The target is a DUF4240 domain-containing protein from Caulobacteraceae.

Target sequence: MSDAVFWAIVDRSAARADDPDAQLEALRTELEALDAESVAGFIRAFEGQMDRAYSWELWGAGYVAYGGMSDDGFVYFRRWLISRGRADFERLLASPDDLPLLVPTDAEGLEFEEFAYVAVDLWSEKTGDQDPPFGLAADGLGTEPRGRPFQEDPAALAQRYPKTWARFGERPLG

Starting nanobody, numbered sequentially along the chain: QVQLQESGGGLVQAGGSLRLSCAASGNFYRYSIMGWYRQAPGKEREFVAAIYGQFITKYADSVKGRFTISRDNAKNTVYLQMNSLKPEDTAVYYCASRRTKYWGQGTQVTVSS

In silico complex, binder last:
């Protein structure tokens, strides 16, 4: 599946980003129209975008906004970012400190674990196979994020992520 | 809000089986993550199993191969089939959805040796 086709599907689901359950349903409806091979192609494209977002710089931005972020939290954060659509995804990869510009004022969290499960559950339904065809974007054993690790102290975080710190440093979401 | 009601607990001898049910009602997304947790007296609540949709399942290591989580979306009900029960499985079992912070009363499972 091309990036253009992948993002067209995701972007249509993001019309319902106001309601996570409605967005999951919209995504599932898009994928139900596809054959199993095309659903597997969507899963591979999703995993590719998860890998592109696997960086220390992005993790640090999420860490500030959420008030700490575990390995699992960073997986769910990247799934959330993909769910926002192509424009938000590419913007944040290029400028991680733009995160506060992308987070709705009424947002309750930056994690969307289920967003990766829709295609995998549907693939298993279409094929009768309960195992995912590819690993969900689990960060590989011994694989480090790209870029330079962030320092966890507040002064360093505020310096590296001034826009994100201004909104969330004293009042994180998590 | 989602409202959850557990049932199906009881007293069973070691090696026996039970099937727990969790009926969900209210504003419920039928593909949301649902889970089973348990709490023995004087212990912290621990994860047992979770399901997304019908096919994405996770299990605690202590129950793998013995317990099976499943879902009937038409009935908005999640099940926990517990086989080869051991005395250490004795606990109050709770279901929860990702979207609720509240637990029901739970259902007692007691496994005698």
């Amino acid at each position: 599946m091309s990036d253009a086709v992948f993002w067209a599907i995701v972007d249509r689901s993001a019309a319902r980003a106001d309601d996570p359950d409605a967005q999951l349903e919209a995504l599932r409806t898009e994928l139900e129209a596809l054959d199993a091979e095309s659903v597997a192609g969507f899963i591979r494209a999703f995993e590719g975008q998860m890998d592109r977002a696997y960086s220390w710089e992005l993790w640090g931005a999420g860490y500030v906004a959420y008030g700490g972020m575990s390995d699992d939290g960073f997986v769910y954060f990247r799934r959330w970012l993909i769910s926002r659509g192509r424009a938000d995804f590419e913007r944040l990869l290029a400028s991680p400190d733009d995160l506060p510009l992308l987070v709705p004022t009424d947002a309750e969290g930056l994690e969307f674990e289920e967003f990766a499960y829709v295609a995998v559950d549907l693939w298993s339904e279409k094929t009768g196979d309960q195992d995912p065809p590819f690993g969900l974007a689990a960060d590989g054993l011994g694989t480090e994020p790209r870029g330079r690790p962030f320092q966890e102290d507040p002064a360093a975080l505020a310096q590296r992520y001034p826009k994100t710190w201004a909104r969330f440093g004293e009042r994180p979401l998590g | 809000q989602v409202q959850l009601q557990e049932s199906g607990g009881g007293l069973v001898q070691a090696g026996g089986s039970l099937r727990l049910s969790c009926a969900a009602s209210g504003n419920f997304y039928r593909y949301s993550i649902m889970g089973w947790y348990r709490q023995a007296p004087g212990k912290e609540r621990e994860f047992v199993a979770a399901i997304y949709g019908q096919f994405i399942t996770k299990y605690a290591d202590s129950v793998k191969g013995r317990f099976t989580i499943s879902r009937d979306n038409a009935k908005n009900t999640v099940y926990l089939q517990m086989n080869s029960l051991k005395p250490e499985d004795t606990a109050v079992y709770y279901c929860a959805s990702r979207r609720t912070k509240y637990w029901g009363q739970g259902t007692q499972v007691t496994v005698s040796s």

Every structure and binding outcome described here comes from computation rather than experiment.

The first design, I33R+F55L+R98P+R99H, was predicted to be severely damaging. In the starting nanobody, our initial baseline, I33 lay against target E114 and Y117, and F55 covered target D121, S124, E125 and Q130. In CDR3, R98 formed a salt bridge with target E113, and R99 with D21 and E114. The variant had no reliable placement. Losing arginines on so acidic a surface may have hurt, but no edit could be singled out.

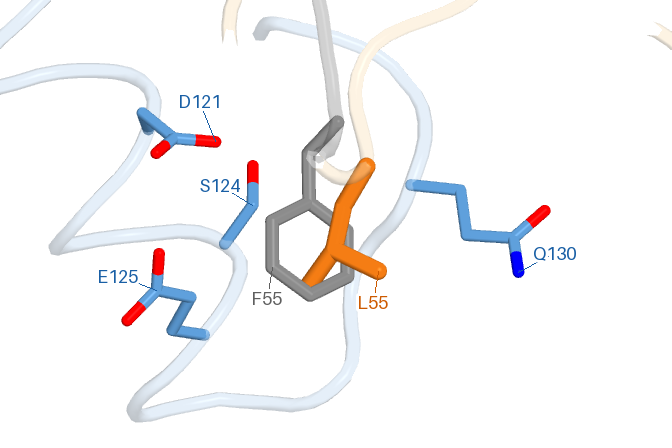
F55L near target D121, S124, E125 and Q130, with the old side chain gray, the new one orange and target residues blue. These views use one predicted model apiece and draw its polar contacts as dashes; only those that persist from model to model count as bonds in the text.

Y29V+Y31F+I56L+K58P was also predicted to be very damaging. In CDR1, Y29 had rested on target D21, L24 and E25, and Y31 on R28. In CDR2, I56 had met target Y117, V120 and D121, while K58 paired with E113 and hydrogen-bonded to Y117. No convincing complex emerged. Proline removes lysine's charge and constrains the backbone, making it one suspect among several.

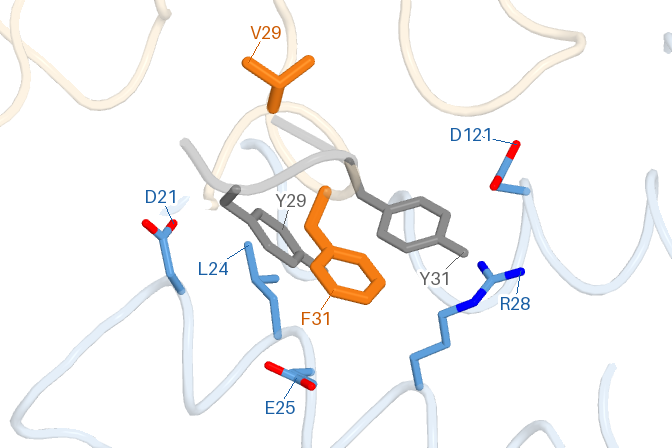
Y31F and Y29V with target D21, L24, E25 and R28.

Next came I56V, which was predicted to be advantageous and became the baseline. Valine kept isoleucine's contacts with target Y117, V120 and D121, while the binder's K58 lost its hydrogen bond to Y117. A smaller branched side chain may fit this partly hydrophobic patch more comfortably, though the contacts did not explain the gain.

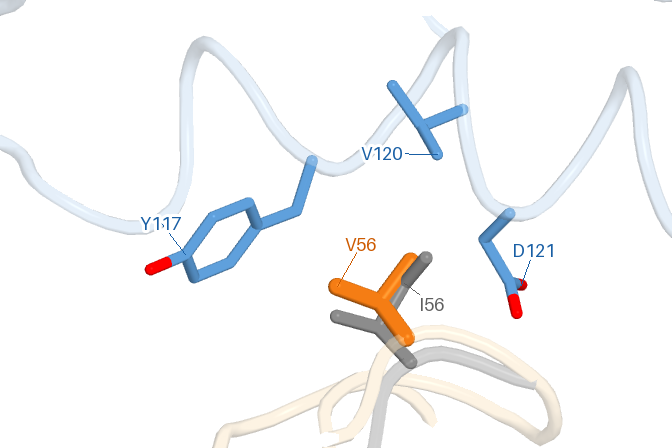
I56V against target Y117, V120 and D121.

With Y29F+I33A+Y52F+Q54R, the predicted effect was damaging, so the baseline stayed. In that baseline, Y29 also hydrogen-bonded to target E25; F29, without the hydroxyl, touched only D21. A33 kept target E114 but no longer reached E113 or Y117. In CDR2, F52 retained the tyrosine's contacts with target E114, Y117, V118 and D121 and added L24, while R54 preserved a backbone hydrogen bond to D121. The binder's F55 lost target Q130. Thinner coverage by CDR1 may have contributed.

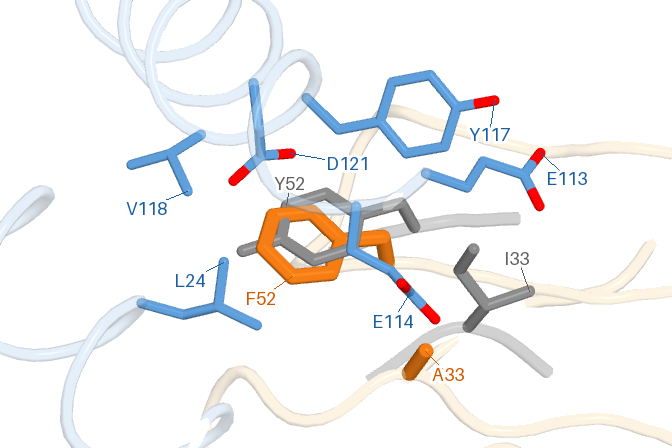
Y52F and I33A with target L24, E113, E114, Y117, V118 and D121.

F55D on its own was predicted to be highly damaging. The phenylalanine had spread over target D121, S124, E125 and Q130, with its backbone hydrogen-bonded to D121, and the aspartate variant found no dependable pose. The edit traded a broad ring for a short, negative side chain beside the target's carboxylates, so both lost packing and repulsion were plausible causes.

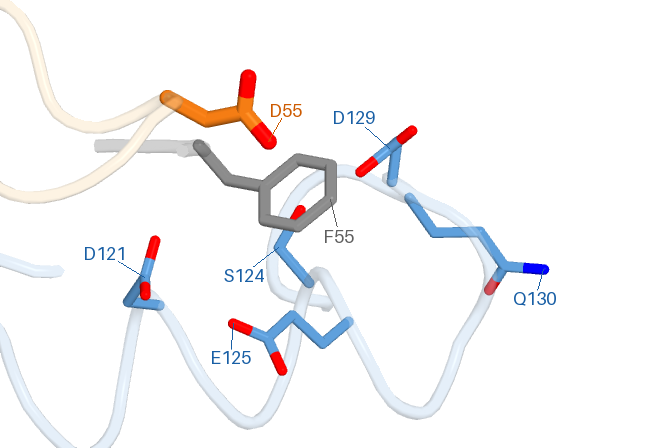
F55D near target D121, S124, E125, D129 and Q130.

For Y31L+Y52L+Q54K+F55M, the prediction was again severely damaging. The edits took away the rings that had met target R28, the E114 to D121 stretch, and the patch around S124, and the complex could not be modelled with confidence. Leucine and methionine are hydrophobic but lack an aromatic ring's flat face, which might have mattered at any of these sites.

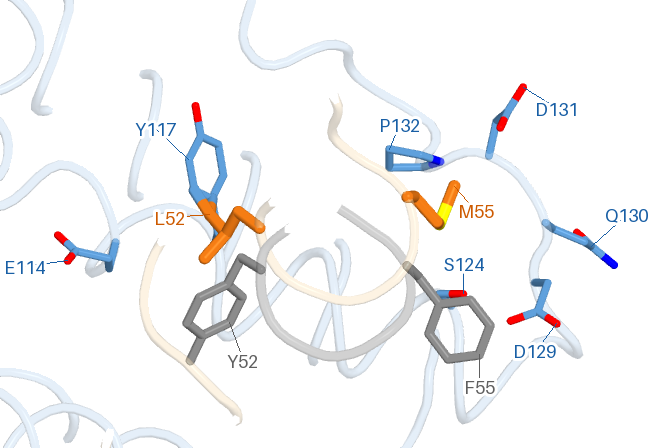
Y52L and F55M with target E114, Y117, S124 and Q130.

The design Y29R+Y31F+G53L+F55L was predicted to be strongly damaging. It altered the CDR1 tyrosines that met target D21, L24, E25 and R28, and removed the ring at binder position 55. G53 had only grazed target D121, but glycine permits tight turns and takes little room, so leucine could have strained or crowded CDR2. With no trustworthy pose, that remained conjecture.

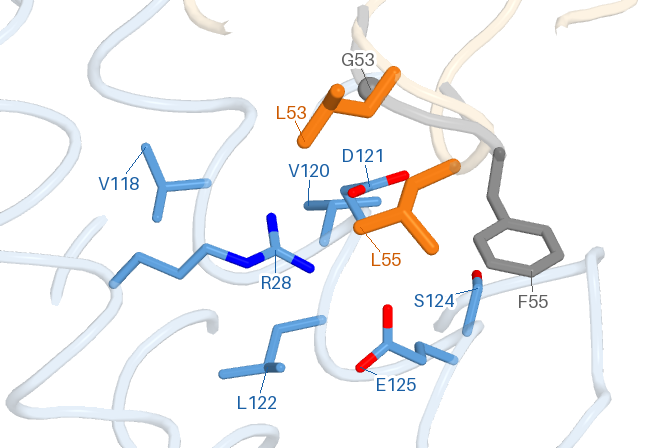
F55L and G53L overlaid on the baseline's pose, near target V120, D121, S124 and E125.

Y52K alone was enough for a severely damaging prediction. The tyrosine had lain along target E114, Y117, V118 and D121, and without it the binder had no clear placement. Lysine might seem a natural partner for those acids, but Y117 and V118 offer a hydrophobic surface. This site apparently valued a ring's packing above a complementary charge.

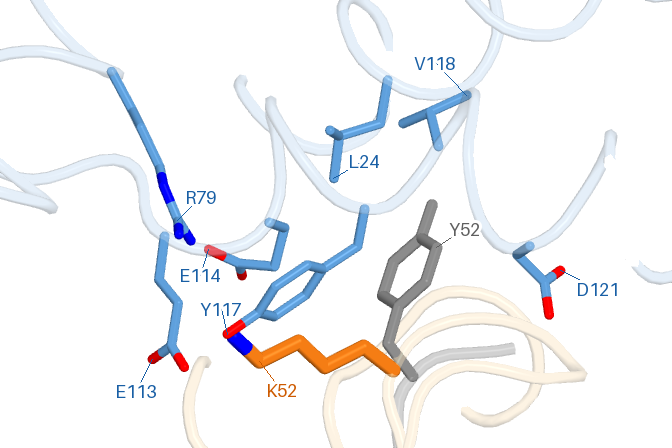
Y52K overlaid on the baseline's pose, near target E114, Y117, V118 and D121.

Y31Q+Y52G+Q54K+K58G was predicted to be heavily damaging. It replaced the ring facing target R28, stripped away the ring over Y117 and V118, and removed the binder's K58, which in this baseline hydrogen-bonded to target Y76. No reliable complex was obtained. Given the previous design, losing Y52 was a likely contributor, though it was not isolated here.

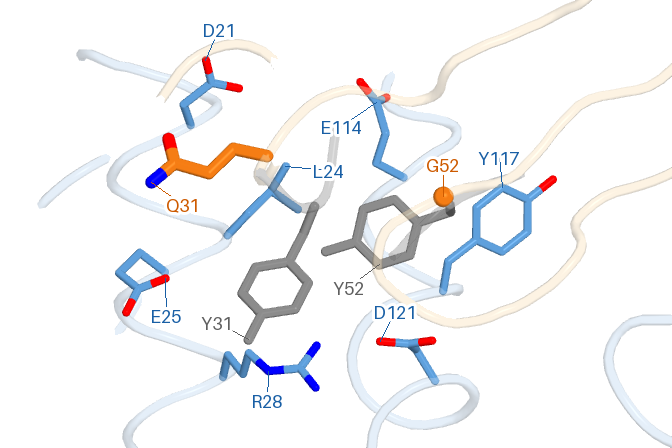
Y31Q and Y52G overlaid on the baseline's pose, near target R28, E114, Y117 and D121.

The single edit I33M was predicted to be very damaging. Isoleucine had sat against target E113, E114 and Y117, whereas methionine only brushed E113, and the whole binder shifted. Its Y29 lost target E25, and its Y52 lost E114. Its Y31 gained contact with target L24 and a hydrogen bond to R28, but its R30 approached that same positive residue. A long, unbranched chain seemed a poor substitute for compact, branched bulk.

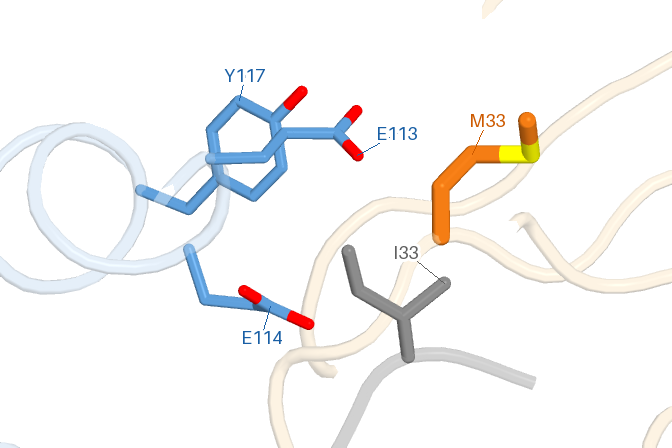
I33M with target E113, E114 and Y117.

A severely damaging prediction followed for Y31W+G53T+F55L+R98L. These edits enlarged the ring beside target R28, added a side chain near D121, removed the ring over S124 and E125, and gave up the salt bridge to E113. The binder could not be placed with any certainty, and the cost could not be divided among the edits.

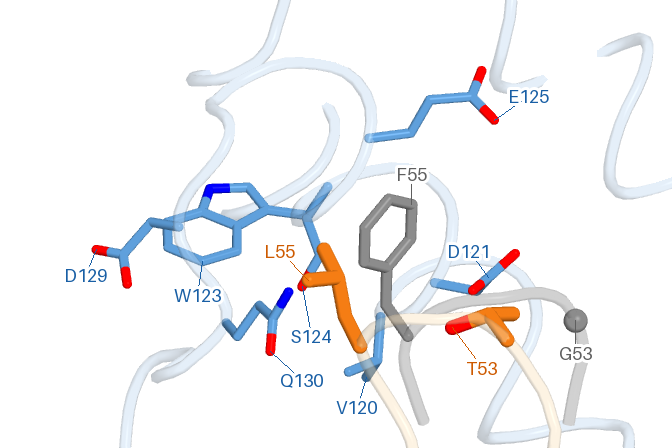
F55L and G53T overlaid on the baseline's pose, near target D121, S124, E125 and Q130.

S32T+I33L+Y52F+F55Y was predicted to be advantageous, and all four edits entered the baseline. T32 lightly touched target D21, where serine had made no steady contact, and L33 held only E114. F52 stayed on target E114, Y117 and V118 but left D121. Y55 kept the backbone hydrogen bond to target D121 and the packing there and on S124 and E125, while losing Q130.

Elsewhere, the binder's Y31 gained a hydrogen bond to target R28, its R30 moved near R28, and its Y29 lost the bond to E25. These changes did not clearly explain the gain, and no edit could take the credit. The design did preserve both CDR2 rings and a branched hydrophobic residue at position 33.

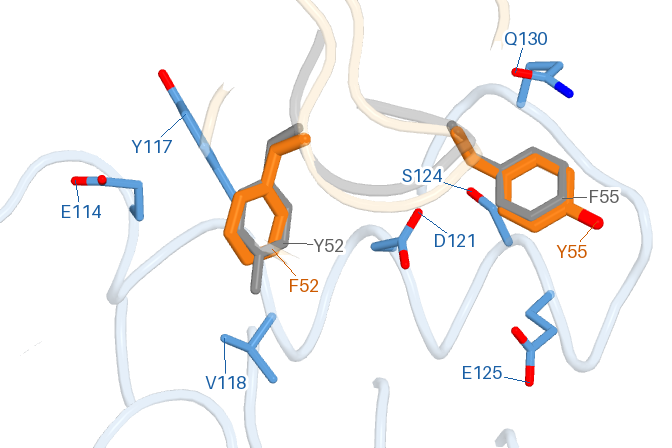
Y52F and F55Y with target E114, Y117, V118, D121, S124 and E125.

Y31Q, now on its own, was predicted to be tolerated, ranking about level with the baseline, and was not kept. Like tyrosine, glutamine lay against target R28 and hydrogen-bonded to it. It also touched target L24 and V118 and bonded to E25 and the L24 backbone. The binder's R30 gained a salt bridge to target E32, and its R99 added packing against D21. An amide could apparently stand in for the ring, but extra contacts brought no predicted benefit.

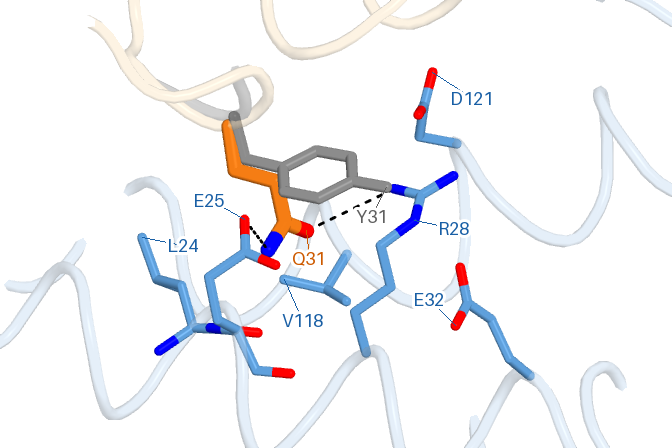
Y31Q among target L24, E25, R28, E32 and V118.

L33D was predicted to be profoundly damaging. Leucine had rested against target E114, and the aspartate variant had no credible pose. Although similar in shape, aspartate would put a negative charge beside target E113 and E114, probably adding repulsion to the loss of hydrophobic contact.

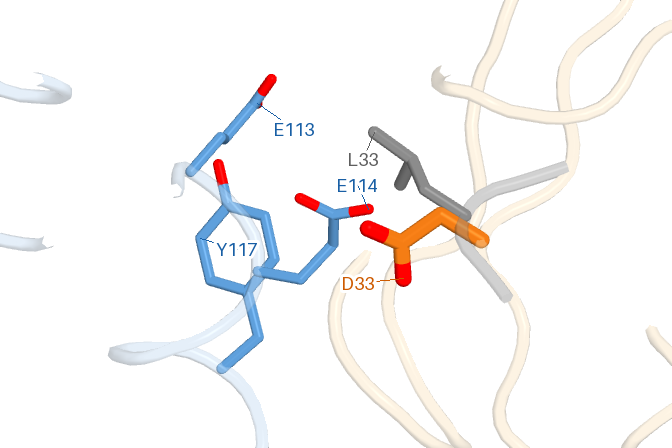
L33D overlaid on the baseline's pose, near target E113, E114 and Y117.

Y55N, too, was predicted to be severely damaging. Tyrosine had covered target D121, S124 and E125, and with asparagine no dependable complex was found. Because asparagine is neutral, repulsion could not explain this result. Taken with F55D, it suggested that the ring's broad surface mattered, perhaps also by positioning the backbone for its bond to target D121.

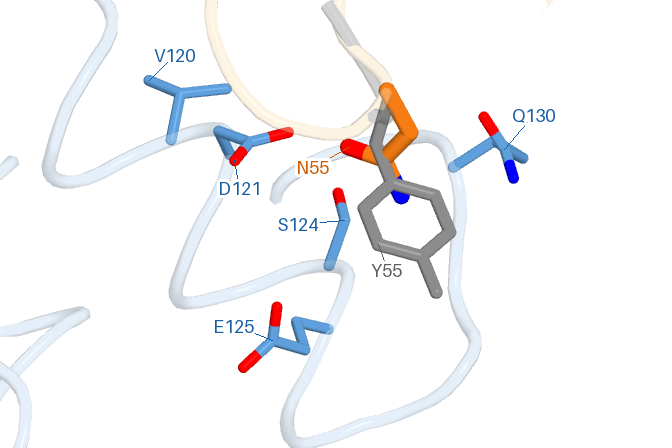
Y55N overlaid on the baseline's pose, near target D121, S124 and E125.

The prediction for Y29T was advantageous, and it became the baseline. By this stage the tyrosine touched only target D21, and threonine made no steady contact at all. Its neighbors gained instead: the binder's R30 settled against target R28, and its Y31 reached L24 and V118. Removing a bulky, little-used ring may have let CDR1 sit closer.

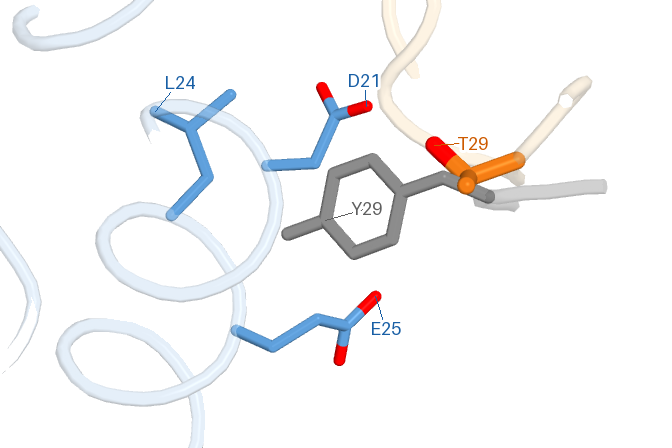
Y29T near target D21, L24 and E25.

Y31R was predicted to be very damaging and was discarded. Tyrosine had nestled among target L24, E25, R28 and V118, hydrogen-bonding to R28, while the arginine variant could not be placed reliably. Since neutral glutamine had been tolerated, the likelier problem was a long, positive side chain beside target R28 and the hydrophobic L24 and V118.

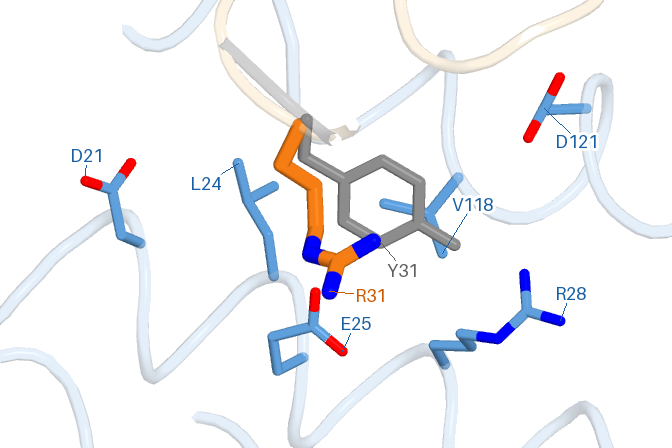
Y31R overlaid on the baseline's pose, near target L24, E25, R28 and V118.

The best design overall carried Y29T+S32T+I33L+Y52F+F55Y+I56V. It was predicted to bind far better than the start, with a confidently modelled interface.

Final sequence: QVQLQESGGGLVQAGGSLRLSCAASGNFTRYTLMGWYRQAPGKEREFVAAIFGQYVTKYADSVKGRFTISRDNAKNTVYLQMNSLKPEDTAVYYCASRRTKYWGQGTQVTVSS

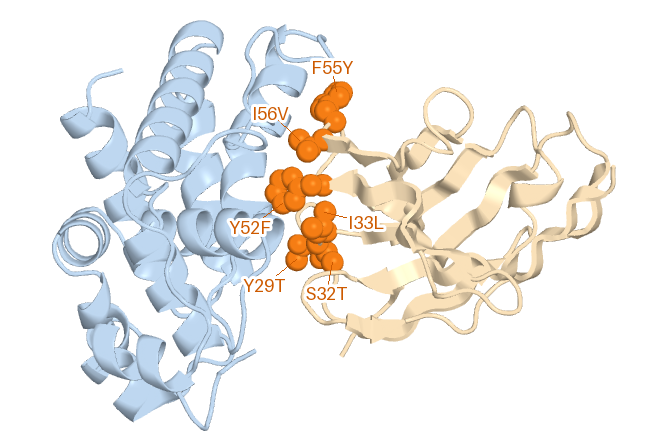
The final complex, with the target pale blue, the binder pale orange and side chains that differ from the start as orange spheres.

For this target, the predictions favored aromatic rings at binder positions 52 and 55, the first over target Y117 and V118, the second over S124 and E125. They favored branched hydrophobic residues alongside: valine at 56, against target Y117 and V120, and leucine or isoleucine at 33, against E113, E114 and Y117. Position 31 suited a neutral hydrogen-bonding residue, tyrosine or glutamine, facing target R28, and position 29 did better with a small threonine.

Around this core, the backbone at binder positions 54 and 55 hydrogen-bonded to target D121. Positive residues met the surrounding acids: binder R30 paired with target E25, K58 and R98 with E113, and R99 with D21 and E114. None of these was edited alone, so their individual worth remained uncertain, as did the need for glycine at 53.

The predictions argued against aspartate or methionine at 33, short polar residues at 55, lysine at 52 and arginine at 31. Acidic as the target is, they favored keeping positive charge at the existing salt bridges and leaving the packing to neutral side chains.